Student: What chemical problem does this site on the ArsR family transcriptional regulator from Methanococcus voltae pose?

Tutor: A binder must cover a largely hydrophobic, helical surface while accommodating the hydroxyls and charges around it. Every structure and binding effect we discuss comes from prediction, not laboratory measurement.

Student: The target is: MLKYEKKVEKKRNDEIKDFGELEVEMCQEHPENQVHIQKAIESLPDNEEISEMANYFTALSEPNRLKILFILKNGEYCPCELSSVLKCTKSALSHQLRILRDKNLIKSRKDGKFVYYSIKDSKICEILEKIIKK

The starting minibinder is: SNRLLRAVIDFPRDYNRFERELDADDDDDDEAARAAARVAMVAFMFRFFAILLDDDIDGDERARRIRGIRRRFRRFARRYRASQ

The predicted pose of the binder on its target:
């Protein structure tokens, strides 16, 4: 009990100058307050909304995935074109495309022997617009 | 801007890395701490999107605030690791 409180007090003195009021603290020995924990759980959006937001995090967390999305925002592209623009191997591109497809952000269609990718979830386009807007 | 682009990549990358650490930890003694950490992480994620989608701020201010979220998240993650 007291050990954690002493650590927290020391940390507060060192870090208040930075961003102390918005910093999240973790207790090591704090008793669980079930009523408080339950209120936090009830304040969460539903699991589907959280999962959708986490899919956007997956898209945003790797530069080549983000570049793929910026390219596809403008239209359909085949893997050969994407590989050429990204200057990456076919294997590396396939990996990124699979992740984006599994997260329901892009879709594909076949046209004869060729495969074309495009945006599936238009909300990602809104996010991309905020990134490039001044 | 380039600053906003970096911020938008960097925080989700840190977030997903820490989430994988929580998922890999199956120690039953830590289950309550992991659950509390997951709730805190959701709060960080929602703050990120609230800033990203705020129409009343410009890209430089947006980048500044997202970098602040990332700093706070990194401190949170370090403290969680130190407490385990």
């Amino acid at each position: 009990m007291l050990k954690y409180e002493k650590k927290v007090e020391k940390k507060r003195n060192d870090e208040i100058k930075d961003f102390g009021e918005l910093e999240v603290e973790m207790c090591q020995e704090h008793p669980e307050n079930q009523v408080h924990i339950q209120k936090a759980i009830e304040s969460l959006p539903d699991n589907e909304e959280i999962s959708e937001m986490a899919n956007y995090f997956t898209a945003l967390s790797e530069p080549n995935r983000l570049k793929i999305l910026f390219i596809l925002k403008n239209g359909e592209y085949c893997p050969c074109e994407l590989s050429s623009v990204l200057k990456c191997t076919k294997s590396a591109l396939s990996h990124q495309l699979r992740i984006l497809r599994d997260k329901n952000l892009i879709k594909s269609r076949k046209d004869g022997k060729f495969v074309y990718y495009s945006i599936k979830d238009s909300k990602i386009c809104e996010i991309l617009e905020k990134i490039i807007k001044k | 801007s380039n600053r906003l682009l970096r911020a938008v990549i960097d925080f989700p990358r840190d977030y997903n890395r820490f989430e994988r650490e929580l998922d890999a930890d199956d120690d039953d003694d830590d289950e309550a701490a992991r659950a509390a950490a997951r709730v805190a992480m959701v709060a960080f994620m929602f703050r990120f999107f609230a800033i990203l989608l705020d129409d009343d701020i410009d890209g430089d201010e947006r980048a500044r605030r997202i970098r602040g979220i990332r700093r706070r998240f990194r401190r949170f993650a370090r403290r969680y690791r130190a407490s385990q």

Each round edits the parent, the best binder so far. Which direction does predicted binding move with Tyr15 to Trp, Asn16 to Asp and Arg62 to Lys?

Tutor: Upward, so this becomes the parent. In helix 1, Trp15 keeps the contact with target Phe57, and Asp16 the hydrogen bond to target Ser61. In helix 3, Arg62 sat near target Lys130, which Lys62 only grazes. Less repulsion or a broader ring may help, but the pose shifts and no edit is isolated.

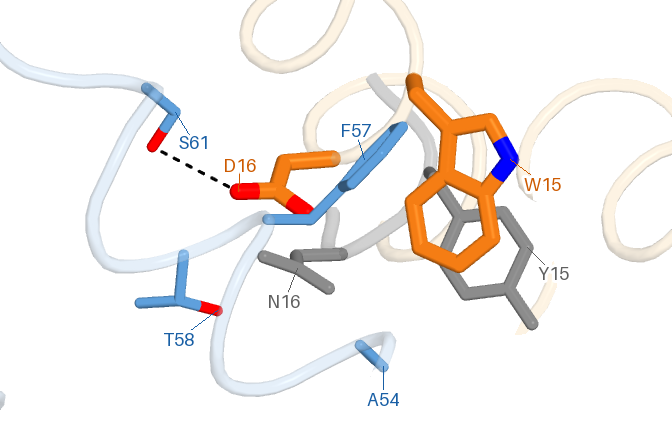
Asn16 to Asp and Tyr15 to Trp, old side chains gray and new orange, with target Ala54, Phe57, Thr58 and Ser61 blue. Only one of the repeated predictions is pictured each time, with dashes for its possible hydrogen bonds; the discussion ignores those that don't recur across predictions.

Student: Quick check on Pro12 to Phe with Ser83 to Asn: predicted gain, loss, or wash?

Tutor: A large loss, with no reliable pose. Pro12 nestles against target Phe57, Leu60 and Ser61, while Ser83 has no lasting contact. Phenylalanine probably crowds that spot, though both changed together.

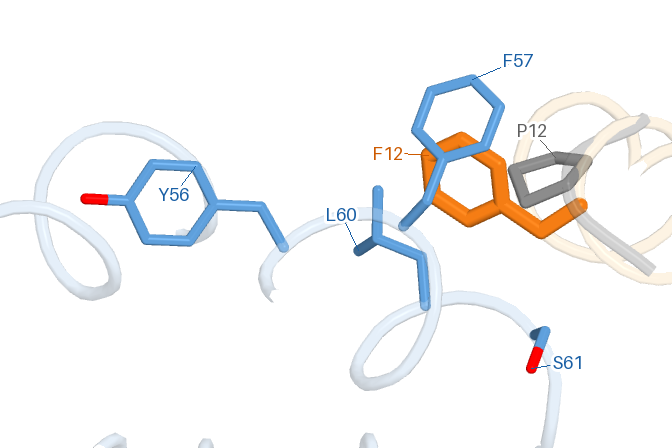
Pro12 to Phe, with target Phe57, Leu60 and Ser61.

Student: I'm tempted to drop Met45 to Gly. Would I miss a better binder?

Tutor: No, predicted binding is about the same, so the parent stays. Met45, in helix 2, lay against target Met53, Ala54 and Phe57; glycine hardly reaches the surface. The pose shifts, and new contacts, including Trp15 with target Ala54, may compensate.

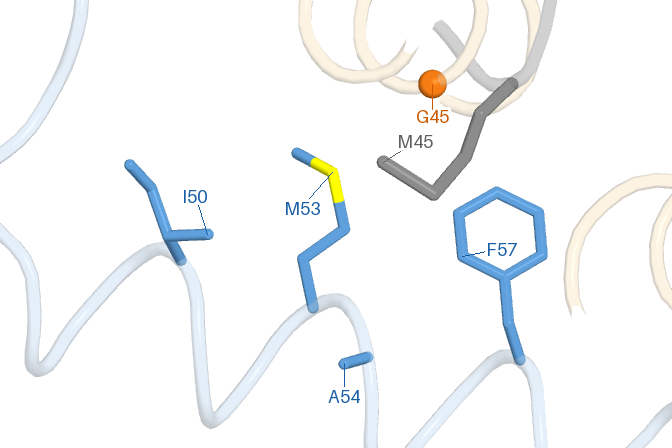
Met45 to Gly, with target Met53, Ala54 and Phe57.

Student: Which way does the prediction move with Glu19 to His and Met45 to Gly together?

Tutor: Upward, and both carry forward. Glu19 had no stable contact, and His19 just brushes target Ala54. Gly45 again gives up packing, while Trp15 gains target Met53 and Ala54. Since glycine alone was neutral, histidine seems to matter, at least in this pairing, though its faint contact explains little.

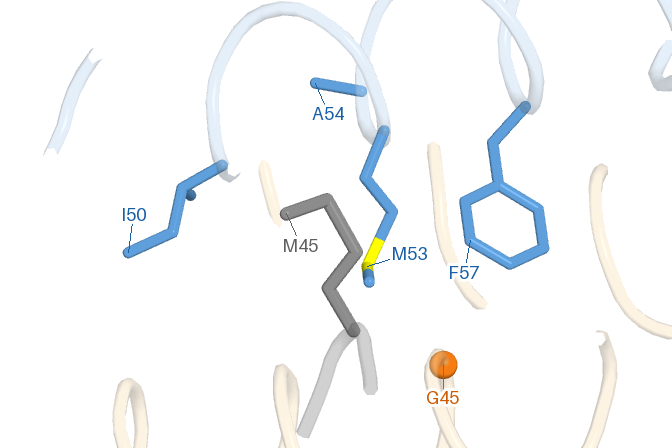
Met45 to Gly, with target Ile50, Met53, Ala54 and Phe57.

Student: Ile9 to Thr with Phe48 to Tyr: gain, loss, or wash?

Tutor: A predicted loss. Position 9 trades target Leu66 for Leu60 as the pose shifts, and Tyr48 keeps target Phe57 and Leu60. Both edits bring hydroxyls to greasy surfaces, where shedding water may go unrewarded; either could be responsible.

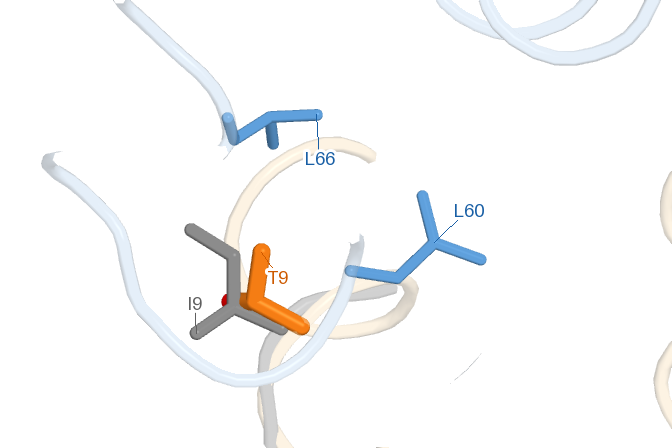
Ile9 to Thr, with target Leu60 and Leu66.

Student: Would skipping Ile9 to Ala, Asp16 to Glu and Phe49 to Leu mean missing a better binder?

Tutor: No, predicted binding falls sharply. Phe49, in helix 2, spanned target Tyr56, Phe57 and Ile127; leucine keeps only Phe57. Ala9 exchanges target Leu66 for Pro63, while Glu16 holds target Thr58 and adds a hydrogen bond to Ser61. Lost hydrophobic coverage is the likeliest cause.

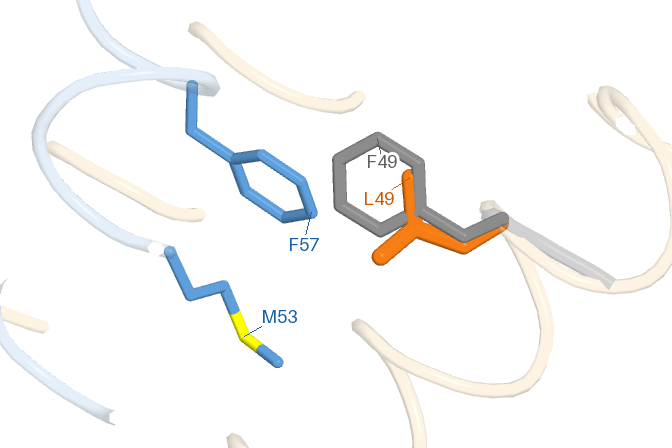
Phe49 to Leu, with target Met53 and Phe57.

Student: Where does predicted binding go with Asp29 to Ser, Phe49 to Ile and Leu52 to Lys?

Tutor: Far downward, without a trustworthy pose. Asp29 is a loop residue with no regular contact. The other edits remove the ring at 49 and put a positive charge where Leu52 rested against target Lys130, so lost packing and repulsion are both plausible.

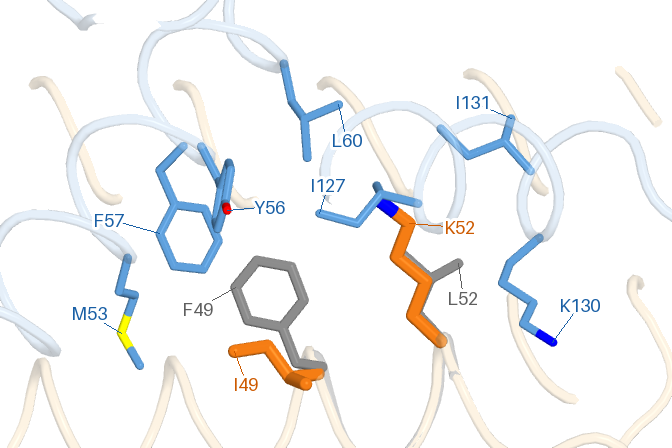
Phe49 to Ile and Leu52 to Lys, with target Tyr56, Phe57, Ile127 and Lys130.

Student: Quick check on Phe46 to Arg: gain, loss, or wash?

Tutor: A predicted gain, giving a new parent. Phe46, in helix 2, leaned on target Pro45 and Met53. In a shifted pose, arginine forms a salt bridge with target Glu49 and a hydrogen bond to the backbone of target Ser43. This edge apparently suits a long, positively charged donor.

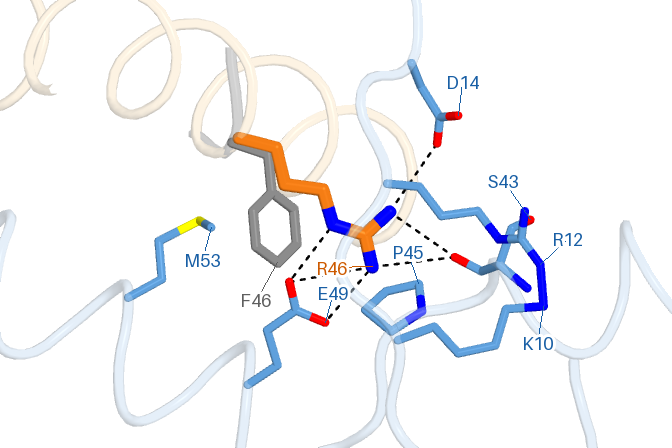
Phe46 to Arg, with target Ser43, Pro45, Glu49 and Met53.

Student: I'm tempted to drop Val42 to Thr. Would I miss an improvement?

Tutor: No, it is predicted to bind similarly, so valine stays. Threonine keeps target Pro45 but loses Ile50. Its similar shape may suffice at this spot on helix 2.

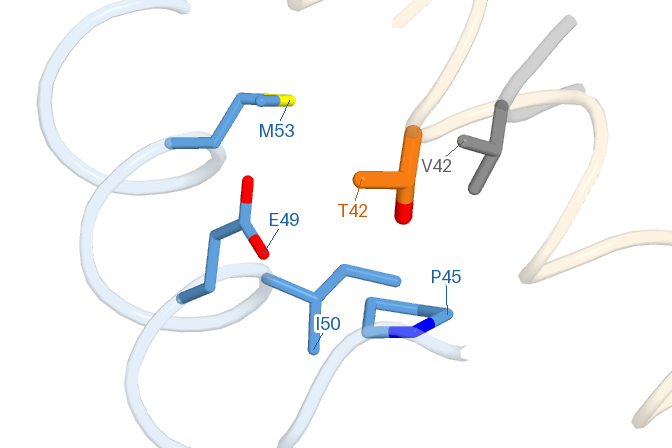
Val42 to Thr, with target Pro45 and Ile50.

Student: Which direction does predicted binding move with Arg79 to Lys?

Tutor: Nowhere; it stays flat, and we keep the parent. Arg79, in helix 3, hydrogen bonds to the backbone of target Gly20, while lysine finds no lasting partner. That bond seems dispensable.

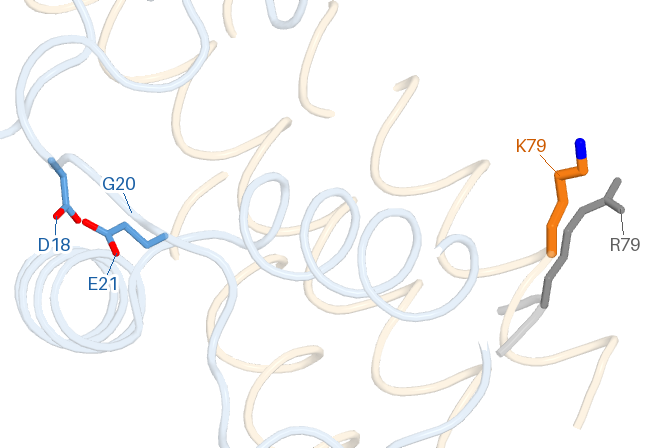
Arg79 to Lys, with target Asp18, Gly20 and Glu21.

Student: Arg46 to Trp: gain, loss, or wash?

Tutor: A predicted loss. Tryptophan lies against target Ile16, Pro45 and Met53, but the bonds to target Glu49 and Ser43 disappear, and Phe49 slips off target Tyr56. Arginine has now beaten both aromatic residues, suggesting that polar pairing matters more here than bulk.

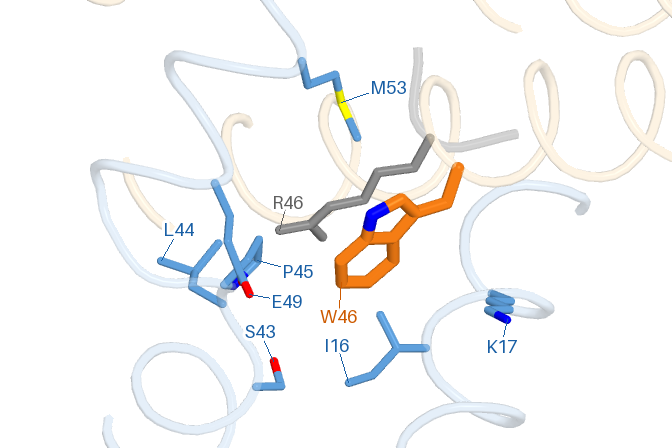
Arg46 to Trp, with target Ile16, Ser43, Pro45, Glu49 and Met53.

Student: If I drop Arg75 to Asn, do I miss a better binder?

Tutor: No, the prediction hardly changes, and arginine stays. Asn75, in helix 3, gives up a salt bridge with target Asp18 and gains nothing. Such peripheral pairs may add little because water competes for both charges.

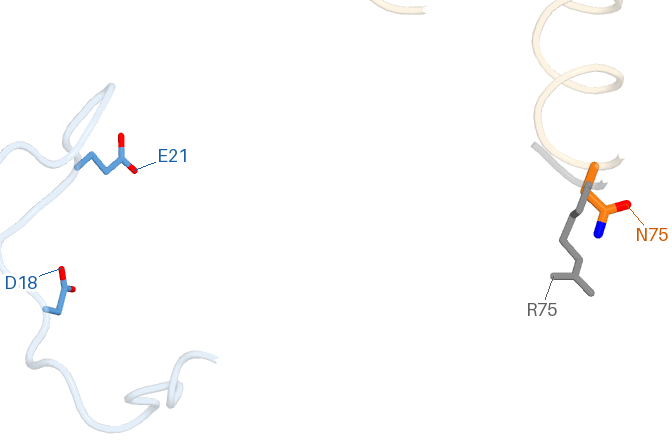
Arg75 to Asn, with target Asp18 and Glu21.

Student: Which way does predicted binding move with Pro12 to Ala?

Tutor: Upward, so alanine joins the parent. It touches the same target residues, Phe57, Leu60 and Ser61, while Leu5 gains target Ile131 and Val8 regains target Leu60. Alanine stays small and restores the backbone hydrogen bond donor that proline lacks, which may let helix 1 settle better.

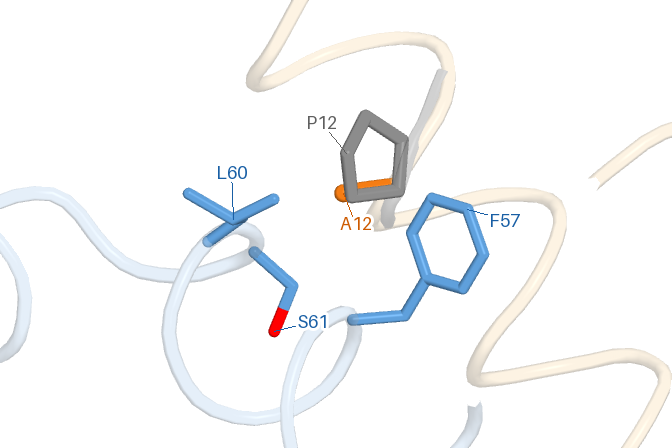
Pro12 to Ala, with target Phe57, Leu60 and Ser61.

Student: Quick check on Asp16 to Gln: gain, loss, or wash?

Tutor: A predicted wash, so aspartate stays. Glutamine preserves the hydrogen bond to target Thr58, adds another to the backbone of target Ala54 and touches target Phe57. Fixing a more flexible side chain in place may offset those extras.

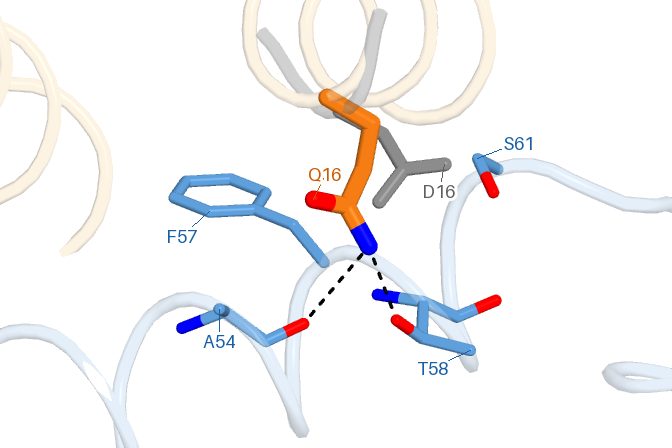
Asp16 to Gln, with target Ala54, Phe57 and Thr58.

Student: I'm tempted to skip Phe49 to Met with Lys62 to Glu. Would I miss an improvement?

Tutor: No, predicted binding declines. Methionine retains target Tyr56, Phe57 and Ile127 but loses Leu60, and Glu62 forms no salt bridge with target Lys130. Every replacement of Phe49 has fared worse, suggesting the ring matters, although each came with other edits.

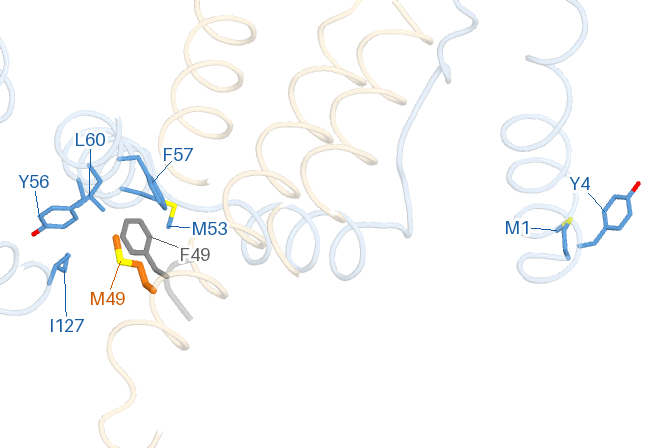
Phe49 to Met, with target Tyr56, Phe57, Leu60 and Ile127.

Student: Where does predicted binding go with Ser1 to Met, Ala12 to Leu and Leu53 to Val?

Tutor: Steeply downward, leaving no dependable pose. Ser1 only skimmed target Ile131, whereas Leu53 lay against target Glu126, Ile127 and Lys130, which valine may struggle to reach. Leucine at 12 could crowd the target, as phenylalanine may have, but neither was tried alone.

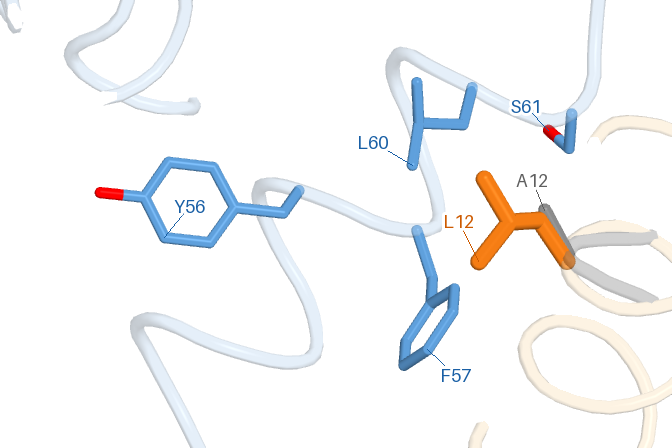
Ala12 to Leu, with target Phe57, Leu60 and Ser61.

Student: Val8 to Pro with Trp15 to Met: gain, loss, or wash?

Tutor: A predicted loss. Pro8 keeps target Ile131 but loses Leu60, and may distort helix 1. Met15 keeps target Phe57 but loses Met53 and Ala54, which the broad indole covered. Either edit could account for it.

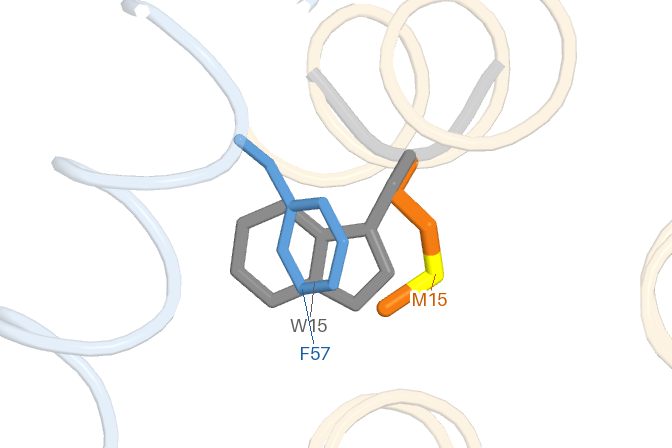
Trp15 to Met, with target Phe57.

Student: Would dropping Ala50 to Asp mean missing a better binder?

Tutor: No, predicted binding is about level, so the parent stays. Neither residue at this helix 2 position holds a target contact, which probably explains why the charge is tolerated.

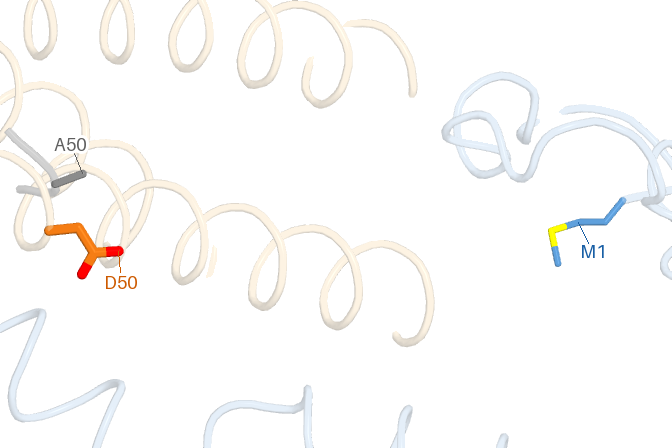
Ala50 to Asp, with target Met1.

Student: Which design comes out best?

Tutor: The one from round 13, carrying Ala12, Trp15, Asp16, His19, Gly45, Arg46 and Lys62. It is predicted to bind far better than the start, with a confidently modelled interface.

Its sequence is: SNRLLRAVIDFARDWDRFHRELDADDDDDDEAARAAARVAMVAFGRRFFAILLDDDIDGDEKARRIRGIRRRFRRFARRYRASQ

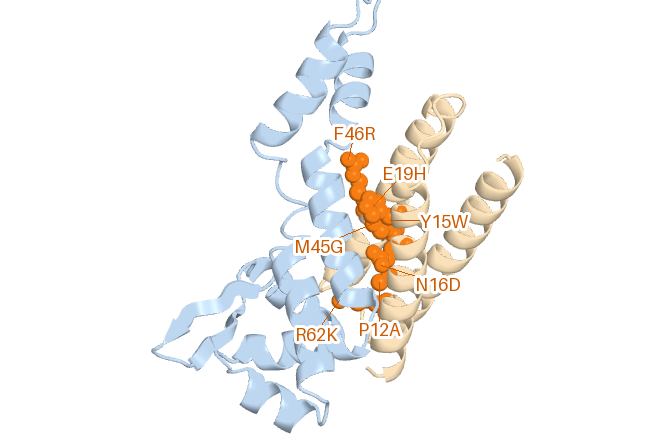
The final complex, target pale blue and binder pale orange, with side chains that differ from the start as orange spheres.

Student: So what does this target want from a binder?

Tutor: The predictions favor a hydrophobic center, with the binder's aromatic Phe11, Trp15, Phe48 and Phe49 gathered around target Phe57. Aliphatic Leu4, Leu5, Val8, Ile9, Leu52 and Leu53 extend that cover across target Leu60, Leu66, Ile127 and Ile131. Position 12 does best small and helix-friendly, and His19 helps alongside Gly45.

At the rim, they favor Arg46 facing target Glu49 and Ser43, and accept either aspartate or glutamine at 16 bonding to target Thr58. Asp55 pairs with target Lys130, while the contacts of Arg75 and Arg79 each appear optional.

Avoid aromatics at 46 and proline at 12. On the weaker evidence of combined edits, also avoid bulk at 12, losing the rings at 15 or 49, proline at 8, and polar or charged groups at 9, 48 or 52.